# Nanobody variants against ribosomal protein bL21

The target was large ribosomal subunit protein bL21 from the Parcubacteria group: MLAVIKTGGKQYKVSPNDKIKIEKIDQEEGSEVVFEDVLLLDNEKEVLIGTPRVEGAKVVAKIIKQARYPKVMTYKFKPKKRYKLKQGHKQYYTEIQITEIKN

The starting binder was this nanobody, numbered sequentially along its chain: QVQLQESGGGLVQAGGSLRLSCAASGSLSGIYAMGWYRQAPGKEREFVAAIASDGRITYADSVKGRFTISRDNAKNTVYLQMNSLKPEDTAVYYCAVIKLRDELLIYWGQGTQVTVSS

Predicted starting complex, target first:
């Protein structure tokens, strides 16, 4: 069983028990979240494609972790000044585990 | 990246038949399903039928037993045989190609008009 959900402006292909990192959701670790923006549901018998949502479809997940990605460092090199510039960027994410895909 | 060429629409009397065709070209790797949608004036676009790349077929309840979707893989063409047409089948019919790689992408055709007169 497979679904495509949209959350935080991004799409995620998911199956039961998958652990994925998604755009941050402001909820506590251990809490349950329900995604209703299901764009595709493949239940192994049928492929249901939304316009834009598959009506009645839901994906249930548990929030495992609230964290951030490692910093991304960049370098700039300018010939006449001969310097390096380092910049760090913080990106936050929520890790979830898919518990159930309902139609 | 994907071009869709629809044909086969027209005017038909209730109880009649039409066969729609949709040929896909361009970047065709990664196709998950092909299908048909329709939109009547003043209504939202609705699902009609789809055929997955593995051959599974899905119909909307409103067309089951009357419509048949099929595919010619050599021509990358999907067909919709529409039998026992009713006035409520009047709509613009759109072909769709669904790709699912890193994200879900839906490519739409330009649409072909189907008009069923009573």
């Amino acid at each position: 069983m497979l679904a495509v959900i949209k959350t935080g402006g991004k799409q995620y292909k998911v199956s039961p028990n998958d652990k994925i990192k998604i755009e941050k959701i402001d909820q506590e670790e251990g809490s349950e979240v329900v995604f209703e923006d299901v764009l595709l549901l493949d239940n192994e018998k049928e492929v249901l494609i939304g316009t834009p949502r598959v009506e009645g479809a839901k994906v249930v997940a548990k929030i495992i972790k609230q964290a951030r990605y490692p910093k991304v460092m960049t370098y700039k090199f300018k010939p006449k000044k001969r310097y390096k510039l380092k910049q760090g960027h913080k990106q936050y994410y929520t890790e979830i585990q898919i518990t159930e895909i309902k139609n | 990246q994907v071009q869709l060429q629809e044909s086969g629409g027209g005017l038909v009397q209730a109880g009649g038949s039409l066969r729609l065709s949709c040929a896909a070209s361009g970047s065709l790797s990664g196709i998950y399903a092909m299908g048909w949608y329709r939109q009547a004036p003043g209504k939202e676009r609705e699902f009609v039928a789809a055929i997955a790349s593995d051959g599974r077929i899905t119909y909307a309840d409103s067309v089951k037993g009357r419509f048949t979707i099929s595919r010619d893989n050599a021509k990358n063409t999907v067909y919709l045989q529409m039998n026992s047409l009713k006035p409520e089948d009047t709509a613009v019919y759109y072909c769709a190609v669904i790709k699912l790689r890193d994200e879900l992408l839906i490519y739409w055709g330009q649409g072909t008009q189907v008009t069923v007169s009573s």

All structures and binding effects described here were predicted by evaluating modelled interfaces, not measured.

## Isoleucine 57 to proline, leucine 105 to glutamate

These two binder substitutions were predicted to boost binding greatly, and the variant became the template. Neither position 57 in CDR2 nor 105 in CDR3 touched the target consistently, before or after. Binder Tyr32 settled against target Asp42, while framework Arg45 lost a backbone hydrogen bond to target Thr51. The contacts hardly explain the gain, which may have come indirectly through loop shape.

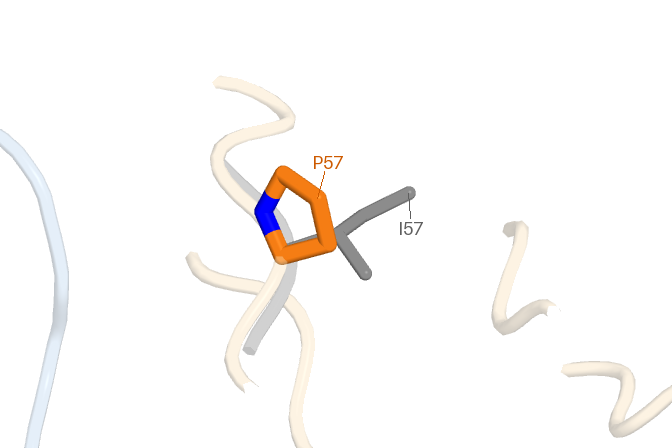
Binder isoleucine 57 to proline, with no target residue near enough to draw; close-ups show old side chains gray, new ones orange and target residues blue. Each close-up shows one of several predicted models, with close polar atoms joined by dashes; a bond that most other predictions lack is treated as absent in the text.

## Arginine 56 to leucine, leucine 104 to asparagine

Computed binding fell steeply, and the model could not place the variant reliably. In the template, CDR2 Arg56 formed a salt bridge with target Asp42, hydrogen-bonded to the Glu44 backbone and lay along Glu44 and Lys45. CDR3 Leu104 rested on target Leu39 and Leu40, its backbone bonded to Gln11. Removing the charge and making a hydrophobic contact polar could each have contributed.

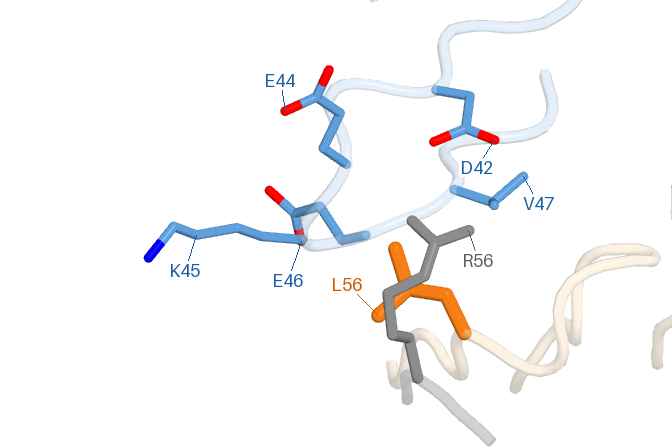
Arginine 56 to leucine, beside target Asp42 and Glu44 through Val47.

## Arginine 56 to leucine, leucine 104 to tyrosine, isoleucine 106 to tyrosine

By the model, this variant was far less likely to bind, and it had no dependable placement. CDR3 Ile106 had only grazed target Ile49 and Gly50. Tyrosine at 104 may have fitted the target's leucine pair poorly, but that cannot be separated from the second new ring or the loss of Arg56.

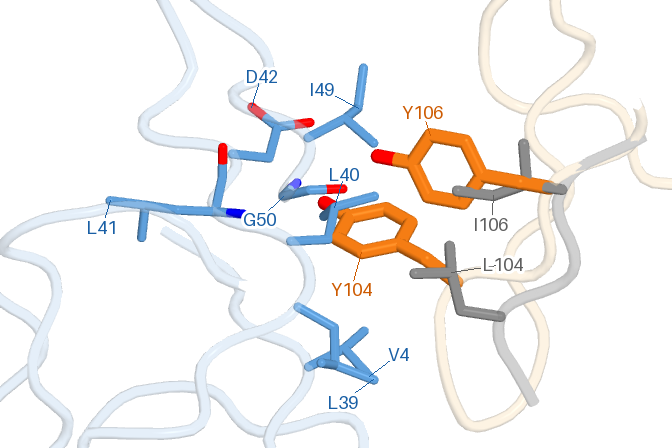
Leucine 104 and isoleucine 106 to tyrosine, overlaid on the template pose near target Leu39, Leu40 and Ile49.

## Tyrosine 32 to phenylalanine, arginine 56 to serine, isoleucine 98 to glycine

The variant ranked much lower, with its position on the target unresolved. CDR1 Tyr32 had nestled among target Leu2, Leu40, Asp42 and Val47 and hydrogen-bonded to Asp42. Phenylalanine lacks that hydroxyl, serine cannot replace the Arg56 salt bridge, and glycine removed the CDR3 side chain covering target Ile49. Any of these losses could have mattered.

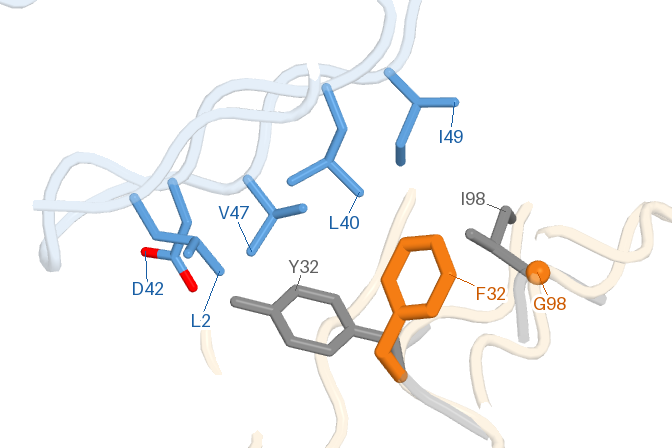
Tyrosine 32 to phenylalanine and isoleucine 98 to glycine, overlaid on the template pose near target Leu40, Asp42 and Ile49.

## Alanine 50 to phenylalanine, glutamate 103 to leucine

This pair was predicted to diminish binding. In CDR2, Phe50 pressed against target Ile49, which alanine had only brushed, whereas in CDR3, Leu103 kept little of the glutamate's contact with target Gln11. Leucine may be a poor neighbour for that polar amide, or the ring may have been awkward to accommodate.

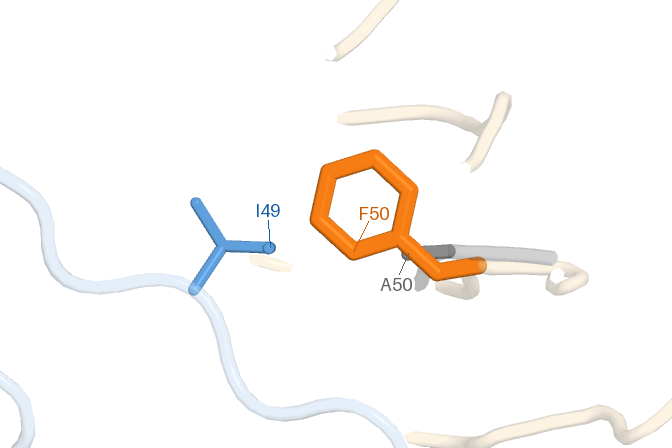
Alanine 50 to phenylalanine, next to target Ile49.

## Arginine 56 to threonine, threonine 58 to isoleucine, leucine 104 to tryptophan

Computed binding dropped sharply, leaving no trustworthy arrangement to inspect. CDR2 Thr58 had leaned on target Glu46 and hydrogen-bonded to the Val47 backbone, and isoleucine has no hydroxyl to offer there. The Arg56 charge went too, and tryptophan was perhaps too bulky for the Leu104 site.

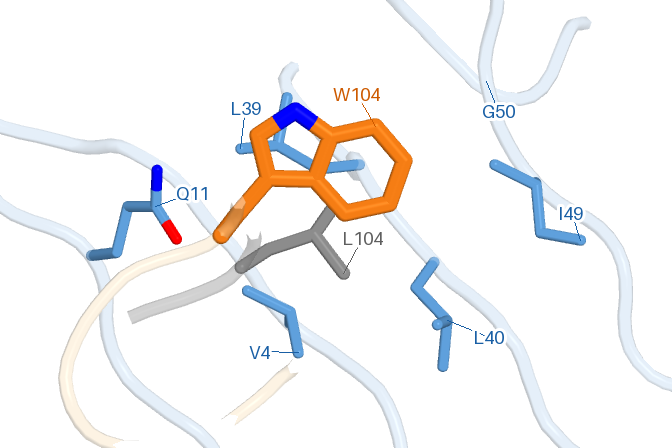
Leucine 104 to tryptophan, overlaid on the template pose near target Gln11, Leu39 and Leu40.

## Isoleucine 98 to threonine, glutamate 103 to aspartate, isoleucine 106 to lysine

The variant ranked about level with the template, which was retained. Thr98 only skimmed target Leu40 and Ile49, giving up the isoleucine's firmer hold on Ile49. Asp103 still met target Gln11, and Lys106 reached the backbone of target Gly50 with a hydrogen bond. Small gains and losses may have cancelled.

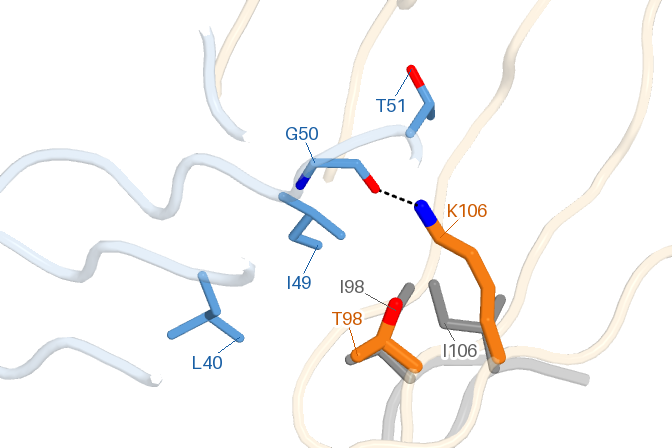
Isoleucine 106 to lysine and isoleucine 98 to threonine, near target Leu40, Ile49 and Gly50.

## Tyrosine 32 to aspartate, isoleucine 106 to leucine

The model judged this variant much less likely to bind and found no convincing placement. Position 32 is the likelier cause, since the substitution at 106 was conservative and its contact marginal. Aspartate would remove the ring from target Leu2, Leu40 and Val47 and bring a like charge toward Asp42.

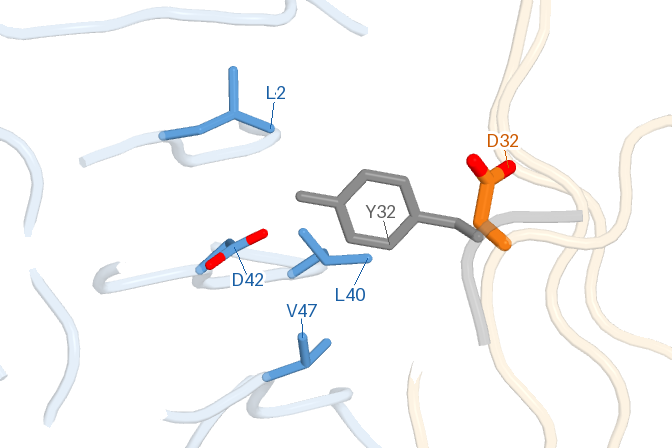
Tyrosine 32 to aspartate, among target Leu2, Leu40, Asp42 and Val47.

## Tyrosine 32 to arginine, leucine 104 to glutamate

A large loss of binding was predicted, and the nanobody shifted. Arg32 paired with target Asp42 and touched Val47, but binder Arg56 lost its own bridge to Asp42, and Glu104 left the target's leucines. Framework Glu44 found target Lys6, and framework Phe47 met target Ile49 and Thr51. The new salt bridges apparently could not make up for the contacts surrendered.

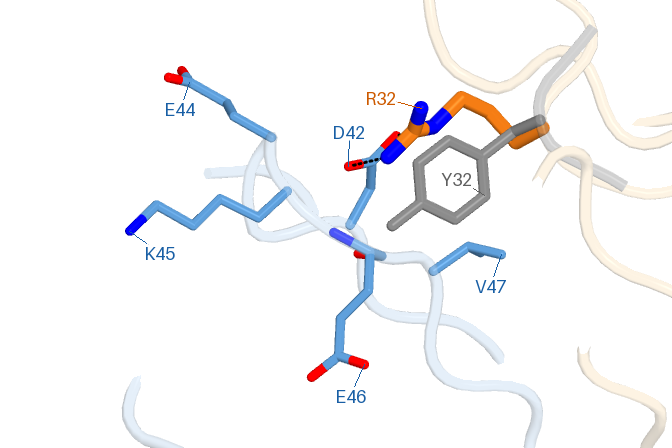
Tyrosine 32 to arginine near target Asp42 and Val47, with the template overlaid on the new pose.

## Tyrosine 32 to phenylalanine, arginine 56 to serine, isoleucine 106 to methionine

This combination ranked far below the template and could not be positioned with confidence. Methionine replaced a side chain that had scarcely reached the target. Ile98 was intact this time, so suspicion falls on the substitutions at 32 and 56, which together removed the hydrogen bond and salt bridge to target Asp42.

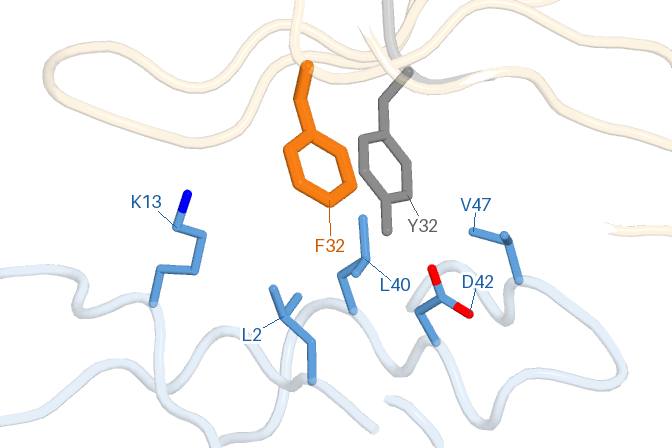
Tyrosine 32 to phenylalanine, near target Leu2, Leu40, Asp42 and Val47.

## Tyrosine 32 to arginine, arginine 56 to asparagine, isoleucine 98 to leucine, glutamate 103 to isoleucine

Computed binding went down substantially as the binder moved. Arg32 bridged to target Asp42 and touched Leu40, Asn56 bonded to the target's Val47 backbone, and Ile103 stayed against target Gln11. However, Leu98 hardly reached target Ile49, and binder Thr58 lost its hold on target Glu46 and Val47. Although no substitution was isolated, a salt bridge from position 32 again seemed insufficient.

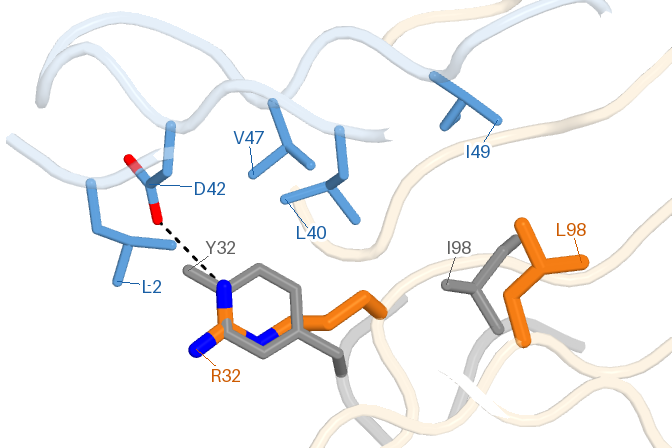
Tyrosine 32 to arginine and isoleucine 98 to leucine, near target Leu40, Asp42 and Ile49.

## Tyrosine 32 to histidine, arginine 56 to isoleucine, leucine 100 to isoleucine

By the model, this variant was more likely to bind, and it became the template. His32 preserved the hydrogen bond to target Asp42 and the contact with Leu2. CDR3 Ile100 added target Leu40 to the leucine's partners, Val4 and Lys13, while Ile56 had no lasting contact.

The binder also repositioned. Framework Tyr37 left target Thr51 to lie against Ile49 and bond to the Val47 backbone, which binder Thr58 released, and framework Phe47 met target Glu46. The Arg56 salt bridge was thus dispensable here, perhaps because the framework took a larger share of the interface.

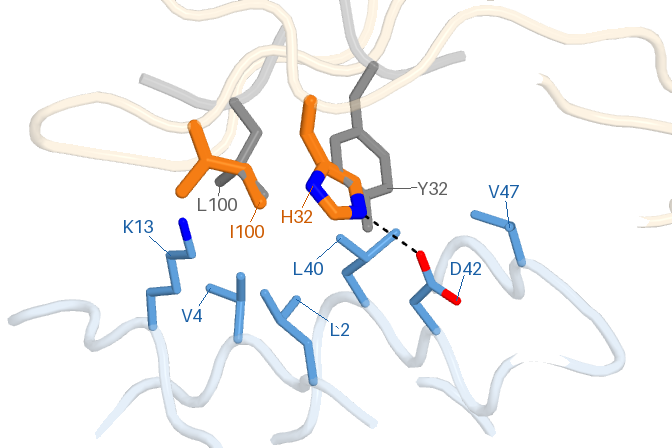
Tyrosine 32 to histidine and leucine 100 to isoleucine, near target Leu2, Val4, Lys13, Leu40 and Asp42.

## Histidine 32 to tyrosine, alanine 52 to tyrosine, threonine 58 to proline, isoleucine 100 to leucine

Together these were predicted to boost binding, and all four were carried into a new template. In CDR2, where Ala52 had made no regular contact, Tyr52 lay against target Asp42 and hydrogen-bonded to it, as did the restored Tyr32. Pro58 rested on target Lys45 as threonine had, and Leu100 kept target Val4 and Lys13 but released Leu40. A second donor for the carboxylate is a plausible, though unisolated, source of the gain.

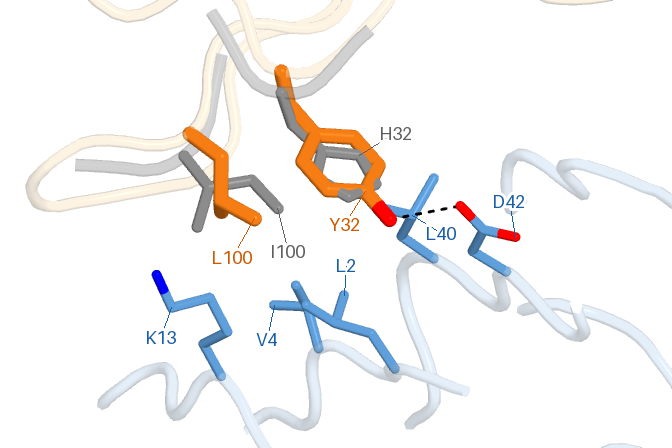
Isoleucine 100 to leucine and histidine 32 to tyrosine, near target Leu2, Val4, Lys13 and Asp42.

## Tyrosine 32 to phenylalanine, tyrosine 52 to tryptophan, tyrosine 59 to phenylalanine, isoleucine 106 to valine

The variant ranked far lower. Trp52 still bonded to target Asp42 and spread onto Leu2 and Val47, but Phe32 disengaged. Binder Ala50 also lost target Val47, and Leu100 lost target Val4. CDR2 Phe59 still grazed target Lys45, and Val106 kept target Ile49. The missing hydroxyl at 32 or crowding by the indole may have been responsible.

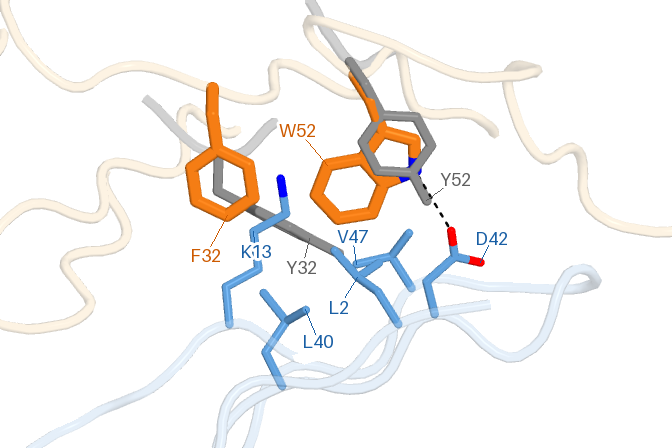
Tyrosine 52 to tryptophan and tyrosine 32 to phenylalanine near target Leu2, Asp42 and Val47, with the template overlaid on the new pose.

## Tyrosine 32 to arginine, isoleucine 98 to proline, glutamate 103 to aspartate, leucine 104 to asparagine

Predicted binding was greatly diminished, and no reliable complex emerged. Ile98 had been covering target Leu40 and Ile49, and Leu104 had covered target Leu39 and Leu40, so much of the hydrophobic contact was altered along with the Tyr32 ring. Proline may also have distorted CDR3. Asp103, tolerated earlier, is the least likely cause.

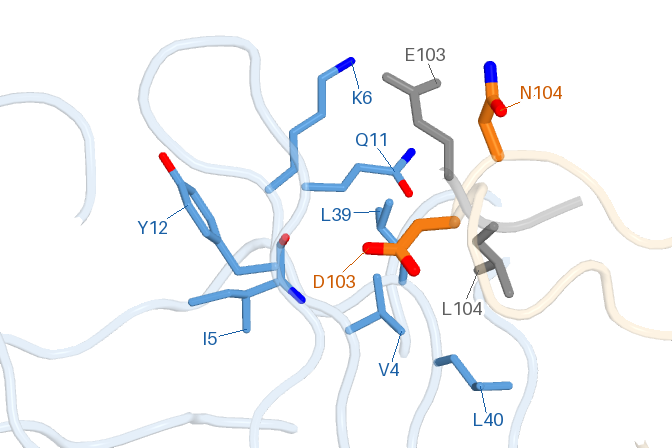
Leucine 104 to asparagine and glutamate 103 to aspartate, overlaid on the template pose near target Gln11, Leu39 and Leu40.

## Tyrosine 32 to phenylalanine, tyrosine 52 to leucine, tyrosine 59 to aspartate, glutamate 103 to glutamine

Computed binding went down markedly. Phe32 moved to target Lys13 and Leu40, and Leu52 touched target Asp42 and Val47, but neither side chain could hydrogen-bond. Asp59 lost a faint contact with target Lys45, while Gln103 kept target Gln11. Framework Tyr37 slipped back to target Thr51. Leaving Asp42 without its donors probably contributed.

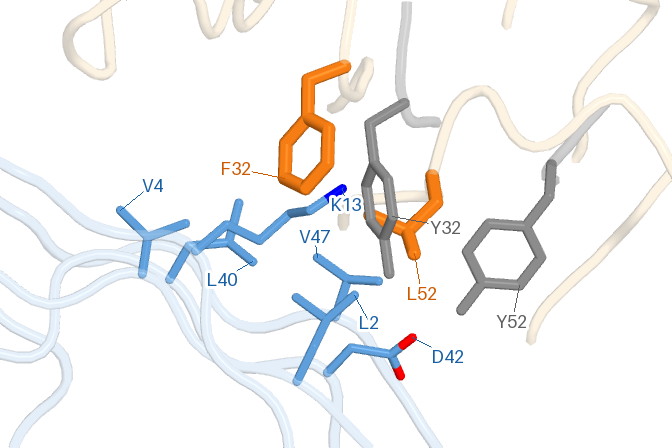
Tyrosine 32 to phenylalanine and tyrosine 52 to leucine, near target Lys13, Leu40, Asp42 and Val47.

## Tyrosine 52 to methionine, glutamate 103 to aspartate

Computed binding was essentially unchanged, and the template stayed. Met52 only brushed target Asp42, without a hydrogen bond, and Asp103 maintained the contact with target Gln11. Unless aspartate compensated, the Tyr52 bond mattered little while Tyr32 remained, which weakens it as an explanation for the earlier gain.

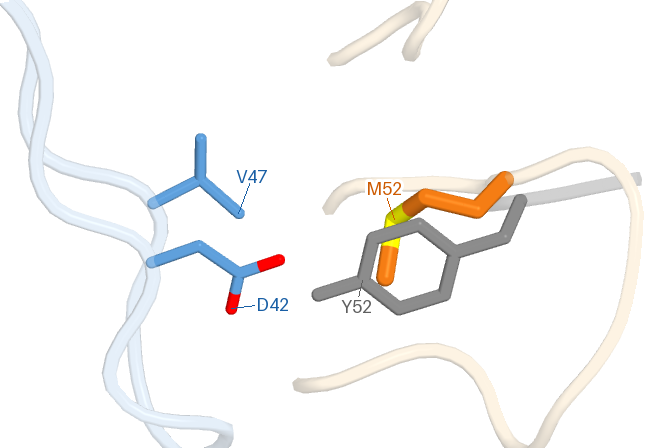
Tyrosine 52 to methionine, beside target Asp42 and Val47.

## Proline 58 to tyrosine, isoleucine 106 to threonine

This variant ranked lower than the template. Tyr58 lay against target Glu44 instead of Lys45, while Thr106 still met target Ile49. Binder Tyr52 gained target Val47, but Ala50 lost it, and Tyr32 lost target Leu2. The larger residue at 58 may have nudged its neighbours, although a cost from the more polar Thr106 cannot be excluded.

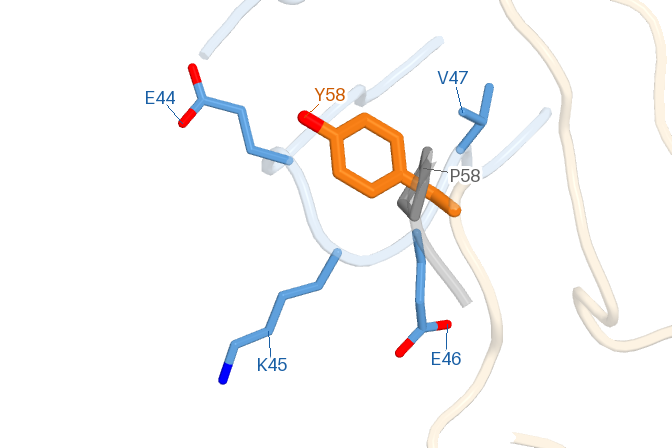
Proline 58 to tyrosine, beside target Glu44 through Val47.

## The final design and what the target asks of a binder

The best design overall was the template that introduced Tyr52 and Pro58: QVQLQESGGGLVQAGGSLRLSCAASGSLSGIYAMGWYRQAPGKEREFVAAIYSDGIPPYADSVKGRFTISRDNAKNTVYLQMNSLKPEDTAVYYCAVIKLRDELEIYWGQGTQVTVSS

It differed from the start at Tyr52, Ile56, Pro57, Pro58 and Glu105, ranked far higher, and had a confidently modelled interface.

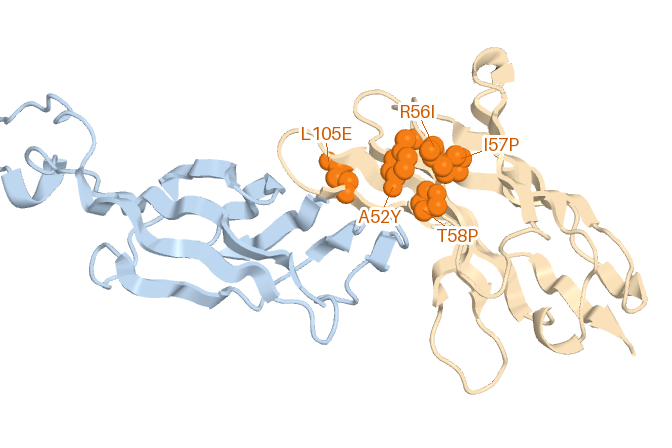
The final complex, with the target pale blue, the binder pale orange and side chains that differ from the start as orange spheres.

The predictions favored a hydrogen-bonding ring at binder position 32, tyrosine or histidine, touching target Leu2 and bonding to Asp42. They also favored aliphatic CDR3 side chains: Ile98 over target Leu40 and Ile49, leucine or isoleucine at 100 against Val4 and Lys13, and Leu104 on Leu39 and Leu40, with its backbone bonded to Gln11. Binder Tyr37, Phe47, Ala50, Ile106 and Trp108 covered the target's stretch from Glu46 to Ile49, and compact Pro58 sat against target Lys45.

There was latitude for tyrosine or methionine at 52 and either acidic residue at 103, and Arg56 was unnecessary in the shifted pose. The predictions argued against phenylalanine, aspartate or arginine at 32, against polar or aromatic replacements for Leu104, and more mildly against large rings at 50 and 58. Because every variant combined substitutions, these preferences remain inferences, best supported at 32 and 104.